Recognition of an AcrR-family regulator by a nanobody

A protein surface that mixes acidic, basic and nonpolar side chains poses an awkward problem: a charge that suits one neighbor may repel the next, and polar groups must give up water to meet a partner. The target here, a DNA-binding transcriptional regulator of the AcrR family from Hyphomicrobiales, presents such a site, largely on helices. All structures and outcomes are computed predictions; binding has not been measured.

Target: MSITTRRARSENKKTLLREESVRRLTASAVRLIVEKGYHASTLQEIADGAGLTKGAIFFYFDSKENLLLNILDRAEMEIVDTLIEHLDTLQTTAAEKIAAFFRFTSQQGISRPYELLCLIKMSIEGRNSTELADKRVYQIYERIRGKLEEIVREGKSTGEFAPSLPSSEFASVIIAMHDGMMLEWHRRGKDIDGKILVRTVWKTILNGVVVKQPTEDDRATGRN

Starting nanobody: EVQLVESGGGLVEAGGSLRLSCVASGLTFRRYNMAWFRQVPGQEREFVSHISVRGSIIYYADSVKGRFTISRDNAKNAMYLQMNELKPDDTAVYYCAAQRFVGGVITPDDLADFWGQGTQVTVSS

In silico complex, binder last:
């Protein structure tokens, strides 16, 4: 028999307070990590940014390292899991799945401006922080790369991409261009049109690898 | 309906080992932090161990560190507790608990969303 009933109203109130406090601490930490780095971000600054105390950080997370690991787990759950589920359900070409990857991740960058940047930042800074954080970042990136490589192999098998396209390396190129795009968008801010940037990046990638078919205009003019 | 079903309890001699399992249904398991608690009749529930949604954060009560190992398999909707070097003081009903992930560590029983029915572990001297 399962126990599905929740406790009294006071416990529901405590749950909502915890959820709000955790959200505020996490948001403050993510922003500070992006802006000044993990090591340079103090627990006091994180707490201040959330309108809470250092005691709240210890109460909810036990340590700064656990706060970081919670940030990575949240980013994976909310962004990466959702991305992979989205790509898995699409009934379309491999090229369109790659475009969908860029559209999805750029939408995440608009609605969650710091979360993807934090992941990128920790892929470098994390190598000097903890073995657990390094492992989590590696696992997250490998899930994304593995999914993209699967899509590339799919496009090769259907003739959409050339059979000679190196699948693993091209998946890495997609990640590299995505992360570079996110960094350029962050650096330029309002001096660049983010939507145009995203579209230009994935169109450039696809124009380089999609096997072209003669156009209607090519056939009509007789120019081969 | 959410169900958490523990198994693997029983009677064991001191120094022995047991492996508890908790199988979940009716929830998206990968979105929940999981924990083990235990209770001796007449006493408050005692925290034993916690494992986060991806296994990245693991916490043990001081009384079980080095002897117990928590793990989870999100593909099987299952959590496990390997209990080695069991002592008579480990005798209790062991409960599986789930808390929806919003971040943080499961605190003793006040924020768990769901509980199992428990499995008895008895360690004889």
């Amino acid at each position: 028999m399962s126990i599905t009933t929740r406790r009294a109203r006071s416990e529901n109130k405590k749950t909502l307070l915890r959820e709000e406090s955790v959200r505020r601490l996490t948001a403050s930490a993510v922003r500070l990590i992006v802006e000044k780095g993990y090591h340079a971000s103090t627990l006091q600054e994180i707490a201040d940014g959330a309108g809470l105390t250092k005691g709240a950080i210890f109460f909810y997370f036990d340590s700064k390292e656990n706060l970081l690991l919670n940030i990575l787990d949240r980013a994976e759950m909310e962004i990466v899991d959702t991305l992979i589920e989205h790509l898995d359900t699409l009934q379309t070409t491999a090229a369109e799945k790659i475009a969908a990857f860029f559209r999805f991740t750029s939408q995440q960058g608009i609605s969650r401006p710091y979360e993807l940047l934090c992941l990128i930042k920790m892929s470098i800074e994390g190598r000097n922080s903890t073995e657990l954080a390094d492992k989590r970042v590696y696992q997250i990136y490998e899930r994304i790369r593995g999914k993209l490589e699967e899509i590339v192999r799919e496009g090769k098998s259907t003739g959409e991409f050339a059979p000679s396209l190196p699948s693993s390396e091209f998946a890495s190129v997609i990640i590299a261009m995505h992360d570079g795009m996110m960094l350029e968008w962050h650096r330029r801010g309002k001096d660049i049109d983010g939507k145009i940037l995203v579209r230009t990046v994935w169109k450039t990638i696809l124009n380089g690898v999609v096997v072209k078919q003669p156009t209607e205009d090519d056939r009509a003019t007789g120019r081969n | 309906e959410v169900q958490l079903v523990e198994s693997g309890g029983g009677l064991v001699e001191a120094g022995g080992s047991l492996r508890l399992s908790c199988v979940a249904s009716g929830l998206t398991f990968r979105r929940y932090n999981m924990a083990w608690f235990r209770q001796v009749p007449g006493q408050e529930r005692e925290f034993v161990s916690h494992i986060s949604v991806r296994g990245s954060i693991i916490y043990y009560a001081d009384s079980v560190k080095g002897r117990f190992t928590i793990s989870r398999d999100n593909a099987k909707n299952a959590m496990y507790l390997q209990m080695n070097e069991l002592k008579p003081d480990d005798t209790a009903v062991y409960y599986c608990a789930a808390q929806r992930f919003v971040g943080g560590v499961i605190t003793p029983d006040d924020l768990a969303d769901f509980w199992g029915q428990g499995t008895q572990v008895t360690v004889s001297s």

Numbering is sequential along each chain, rather than by an antibody scheme. Every replacement is made in the binder and judged against the working design, the best so far.

Step 1. S56D alters a CDR2 serine that hydrogen-bonds to target Asp73 and rests against Arg136; G104S alters a CDR3 glycine whose backbone bonds to target Asn70. Our model suggests that the pair greatly hinders recognition. No reliable pose emerges. Repulsion between the new aspartate and Asp73 is plausible, though neither replacement is tested alone.

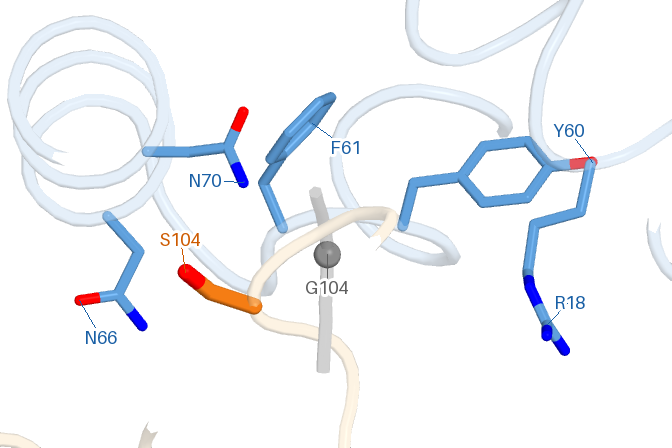
G104S near target Arg18, Tyr60 and Asn70, with the old side chain gray, the new one orange and target residues blue. Each close-up shows one of several predicted models, with close polar atoms joined by dashes; the description keeps to bonds found in a majority of the models.

Step 2. I57L, G103T and I106V come together. Binder Ile57 packs against target Asn66 and Leu69, the Gly103 backbone bonds to target Arg18, and Ile106 has no lasting contact. Predicted binding falls far below that of the working design. The model cannot place the variant with confidence, leaving the cause unresolved.

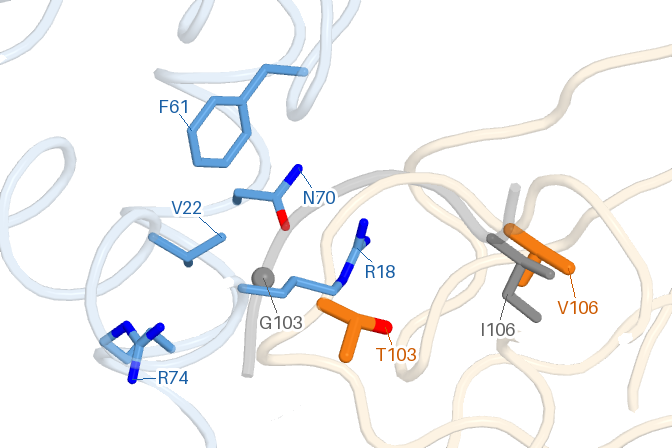
G103T and I106V, overlaid on the earlier pose, with target Arg18, Val22 and Asn70.

Step 3. R30S, R54Y and V105I affect all three CDRs. Binder Arg30 pairs with target Asp81 and Glu85; Arg54 pairs with Glu76 and Asp81 but lies near Arg136 and Arg143; Val105 bonds backbone to backbone with target Tyr60. This variant is predicted to bind better and becomes the working design. Ser30 only grazes the target, and the Ile105 backbone bonds to Arg18. Tyr54 lies against Asp73, Glu76, Met77 and Arg136, hydrogen-bonding to Asp81 and the Met77 backbone. A neutral ring may suit this patch of mixed charge, although the credit is shared.

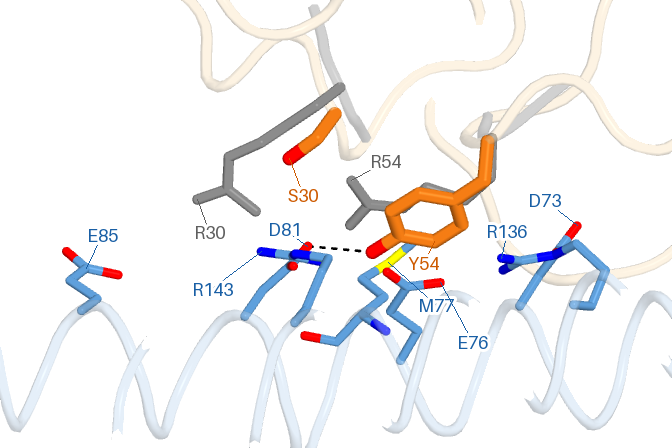
R54Y and R30S with target Glu76, Met77, Asp81, Glu85 and Arg136.

Step 4. Y54R and I105V reverse two of those replacements, removing the ring against target Met77 and the isoleucine bonded to Arg18. The model suggests that this hinders recognition. Val105 keeps the backbone bond, and binder Tyr59 gains packing against target Asp62. Arg54 recovers its salt bridges but loses Met77 and again approaches Arg143, making position 54 the likelier cause.

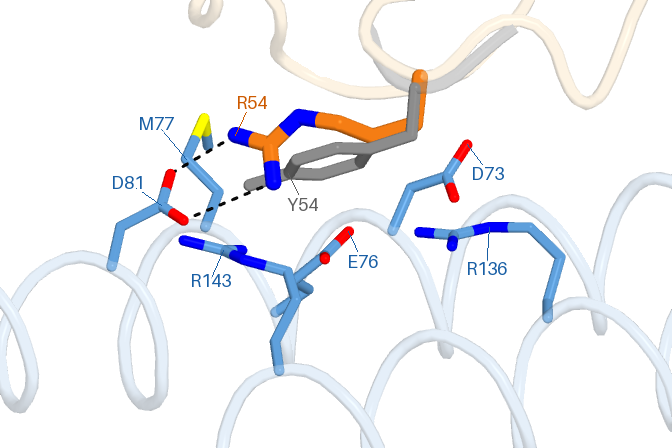
Y54R with target Glu76, Met77, Asp81 and Arg143.

Step 5. G104N adds a side chain where the binder backbone bonds to target Asn70. Computed binding is about level, and glycine stays. Asn104 packs against target Phe61 and hydrogen-bonds to Asn70 and the backbones of Tyr60 and Asn66. These bonds may merely repay the cost of displacing water.

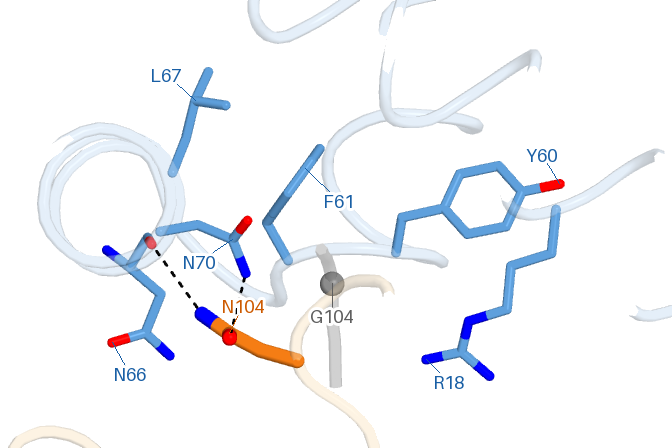
G104N with target Tyr60, Phe61, Asn66 and Asn70.

Step 6. Y59T shortens a CDR2 residue that hydrogen-bonds to target Asp62 and Asn66. The variant is expected to bind about as well and is not adopted. Thr59 makes no persistent contact, so the tyrosine's bonds appear to contribute little.

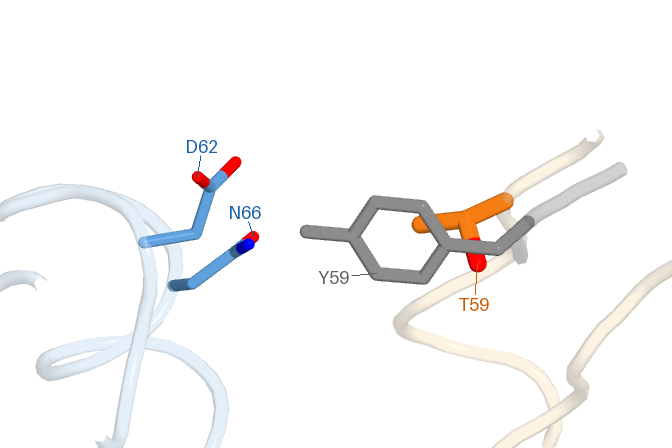
Y59T with target Asp62 and Asn66.

Step 7. I105R introduces charge at a residue whose backbone bonds to target Arg18. Our model suggests little effect on recognition, and isoleucine stays. Arg105 keeps that bond, adds bonds to the target backbone at Phe59 and Tyr60, and pairs with Asp62. The cost of ordering a flexible side chain may offset these gains.

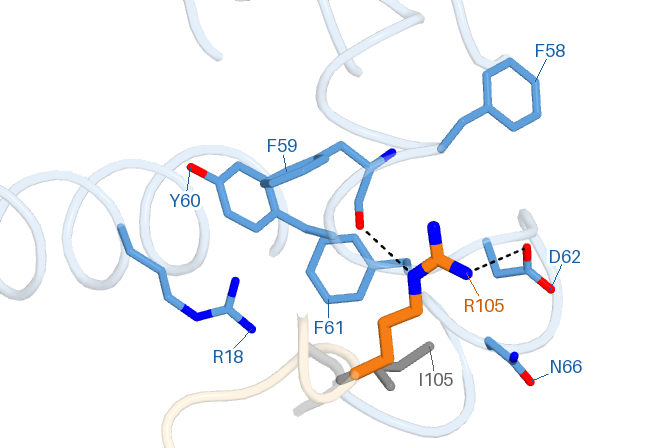
I105R with target Arg18, Phe59, Tyr60 and Asp62.

Step 8. I57N and F101E make two hydrophobic residues polar. Binder Ile57 covers target Asn66 and Leu69, while Phe101 lies across Asn70, Asp73, Arg74 and Met77. Predicted binding drops sharply. No credible pose is found; lost nonpolar packing and a carboxylate near Asp73 could both contribute.

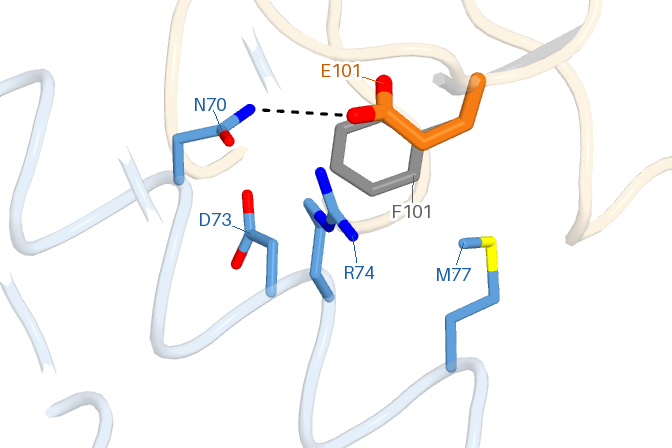
F101E with target Asn70, Asp73, Arg74 and Met77.

Step 9. S30T, Y54L and Y59W replace a serine that skims target Met77 and Asp81, the tyrosine bonded to both, and the tyrosine bonded to Asp62 and Asn66. This variant is predicted to bind far worse. Its placement is uncertain. Leucine cannot supply Tyr54's hydrogen bonds, but the bulky tryptophan or the threonine may also matter.

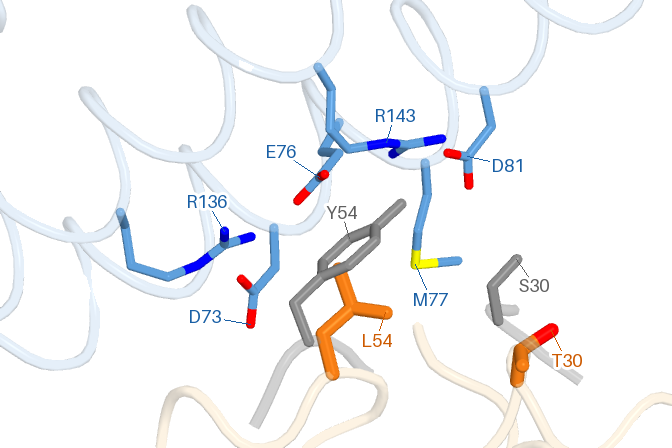
Y54L and S30T with target Glu76, Met77, Asp81 and Arg136.

Step 10. V102S and P108R alter CDR3. Binder Val102 touches target Glu19 and bonds through its backbone to Arg74; Pro108 has no regular partner. The model suggests enhanced recognition, and both enter the working design. The pose shifts: Ser102 hydrogen-bonds to Glu19, binder Arg108 and Leu111 meet target Phe59, and binder Asp113 engages target Thr15 and Arg18. A hydroxyl probably suits Glu19 better than valine does, but the gain may reflect the whole rearrangement.

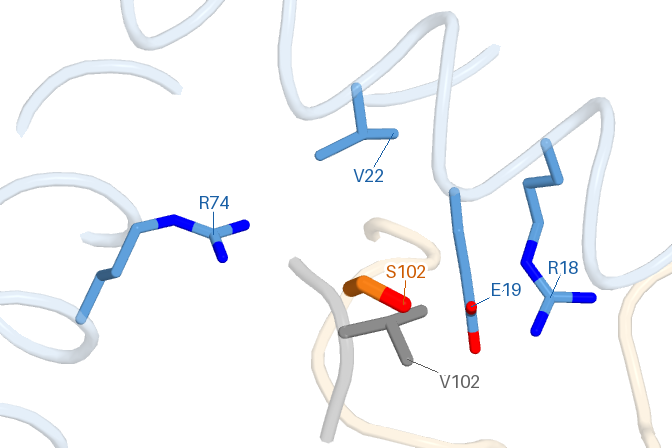
V102S with target Arg18, Glu19, Val22 and Arg74.

Step 11. L111F enlarges the CDR3 leucine now resting on target Phe59. Computed binding rises, and the replacement is carried forward. Phe111 packs against target Arg18, Phe59 and Tyr60, while its backbone and that of binder Gly103 bond to Arg18. The broad ring probably fits this aromatic patch more fully than leucine.

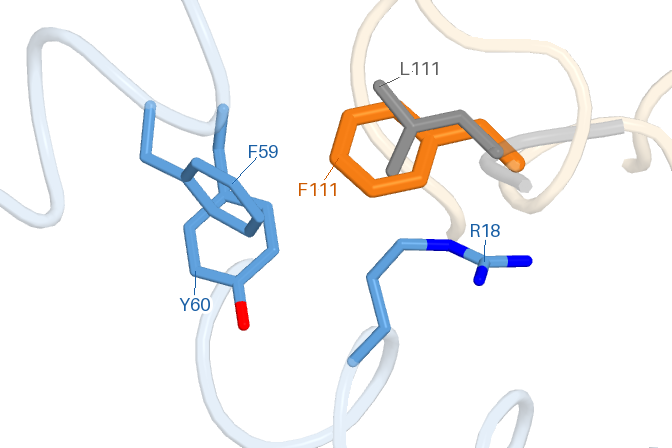
L111F with target Arg18, Phe59 and Tyr60.

Step 12. Y54N removes the ring that spans target Asp73, Glu76, Met77, Asp81 and Arg136. The variant is expected to bind worse. Asn54 hydrogen-bonds to Asp73 and Glu76 but loses the packing and no longer reaches Met77 or Asp81. Polar contacts alone seem insufficient here.

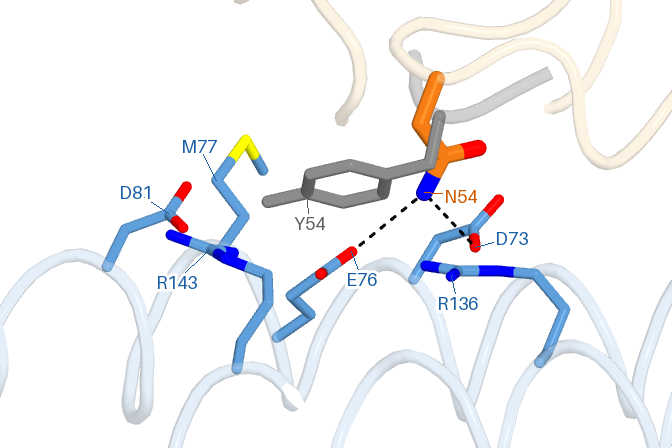
Y54N with target Asp73, Glu76, Met77 and Asp81.

Step 13. I57Y, F101K and G103Y change the isoleucine on target Asn66 and Leu69, the phenylalanine across the Asn70–Met77 stretch, and the glycine bonded to Arg18. Our model suggests that they severely hinder recognition. Tyr57 retains only Leu69, Lys101 finds no stable partner, and Tyr103 trades the Arg18 bond for packing on Glu19 and Val22. Binder Tyr59 and Ser102 also lose their bonds to target Asp62 and Glu19. Removing Phe101 is a likely, though unisolated, cause.

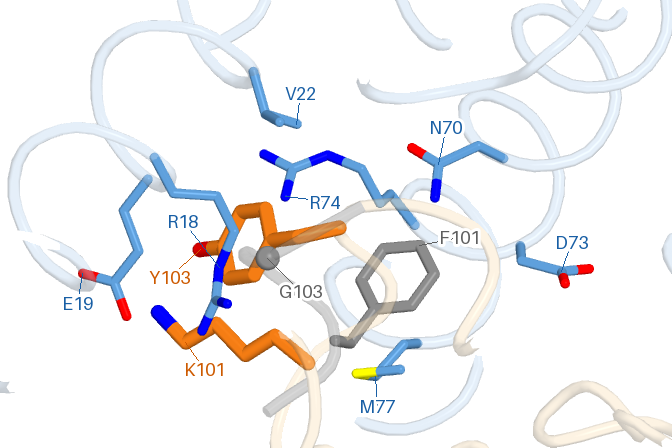
G103Y and F101K with target Arg18, Glu19, Val22, Asp73 and Met77.

Step 14. Y54M puts a flexible, nonpolar side chain in place of the tyrosine bonded to target Asp81 and the Met77 backbone. Predicted binding is down against the working design. Met54 still packs against Asp73, Glu76, Met77 and Arg136 but forms neither hydrogen bond. Together with step 12, this suggests that the position needs both packing and polar reach.

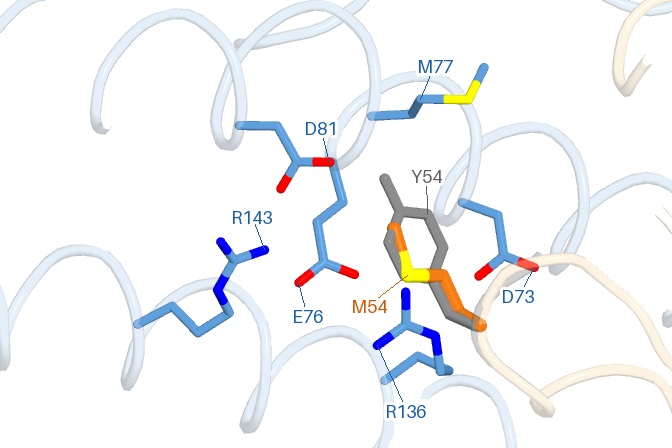
Y54M with target Asp73, Glu76, Met77, Asp81 and Arg136.

Step 15. Q99K and G104L alter CDR3 residues with only glancing contacts, Gln99 with target Arg18 and Gly104 with Val22, Tyr60 and Phe61. This variant is predicted to bind worse. Leu104 packs against Val22 and Tyr60. Lys99 pairs with target Glu19, but binder Arg100 and Ser102 lose that partner. Target Arg18 gains a salt bridge with binder Asp110 yet comes near binder Arg108. The new contacts apparently displace useful ones.

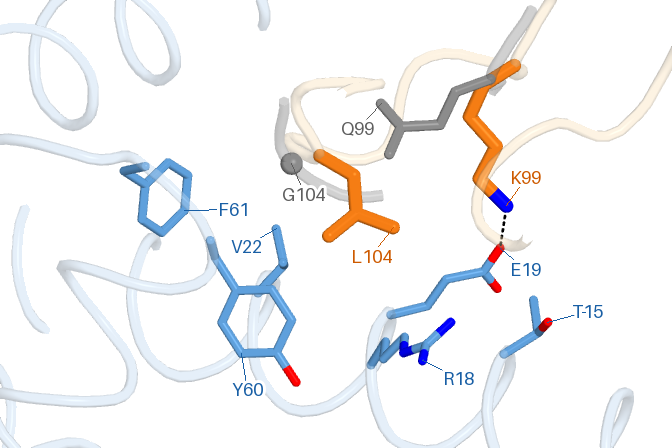
G104L and Q99K with target Arg18, Glu19, Val22 and Tyr60.

The best design overall is that of step 11, carrying R30S, R54Y, V102S, V105I, P108R and L111F. Its interface is modelled with confidence, and it is predicted to bind far better than the starting nanobody.

Final nanobody: EVQLVESGGGLVEAGGSLRLSCVASGLTFSRYNMAWFRQVPGQEREFVSHISVYGSIIYYADSVKGRFTISRDNAKNAMYLQMNELKPDDTAVYYCAAQRFSGGIITRDDFADFWGQGTQVTVSS

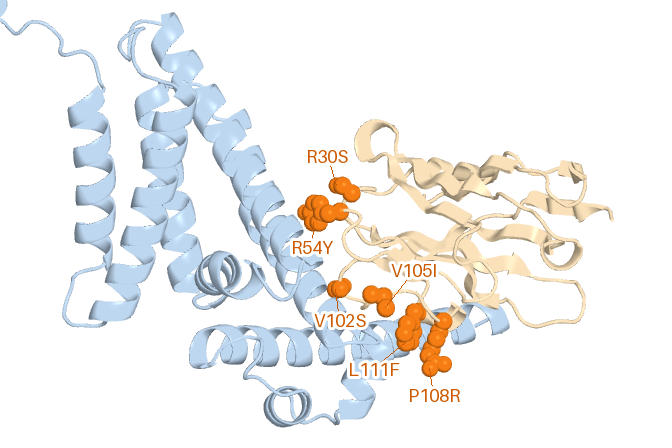
The final complex, with the target pale blue, the binder pale orange and side chains that differ from the start as orange spheres.

For this target, the predictions favor aromatic packing supported by well-placed hydrogen bonds. Binder position 54 does best with tyrosine, which covers target Met77 and reaches Asp81; asparagine and methionine each supply only part of that chemistry. Position 111 favors phenylalanine against target Arg18, Phe59 and Tyr60. Binder Phe101, Ile57, Ser56 and Gly103 appear worth preserving, although each was changed only alongside others. Target Glu19 is well served by binder Arg100 and Ser102, the serine having arrived together with Arg108.

Additional polar contacts at binder positions 104 and 105 bring no predicted benefit, and the bonds of Tyr59 seem dispensable. The predictions caution against charge at positions 54 and 101, an acid facing target Asp73, and replacements that disturb the binder's contacts with Arg18 and Glu19.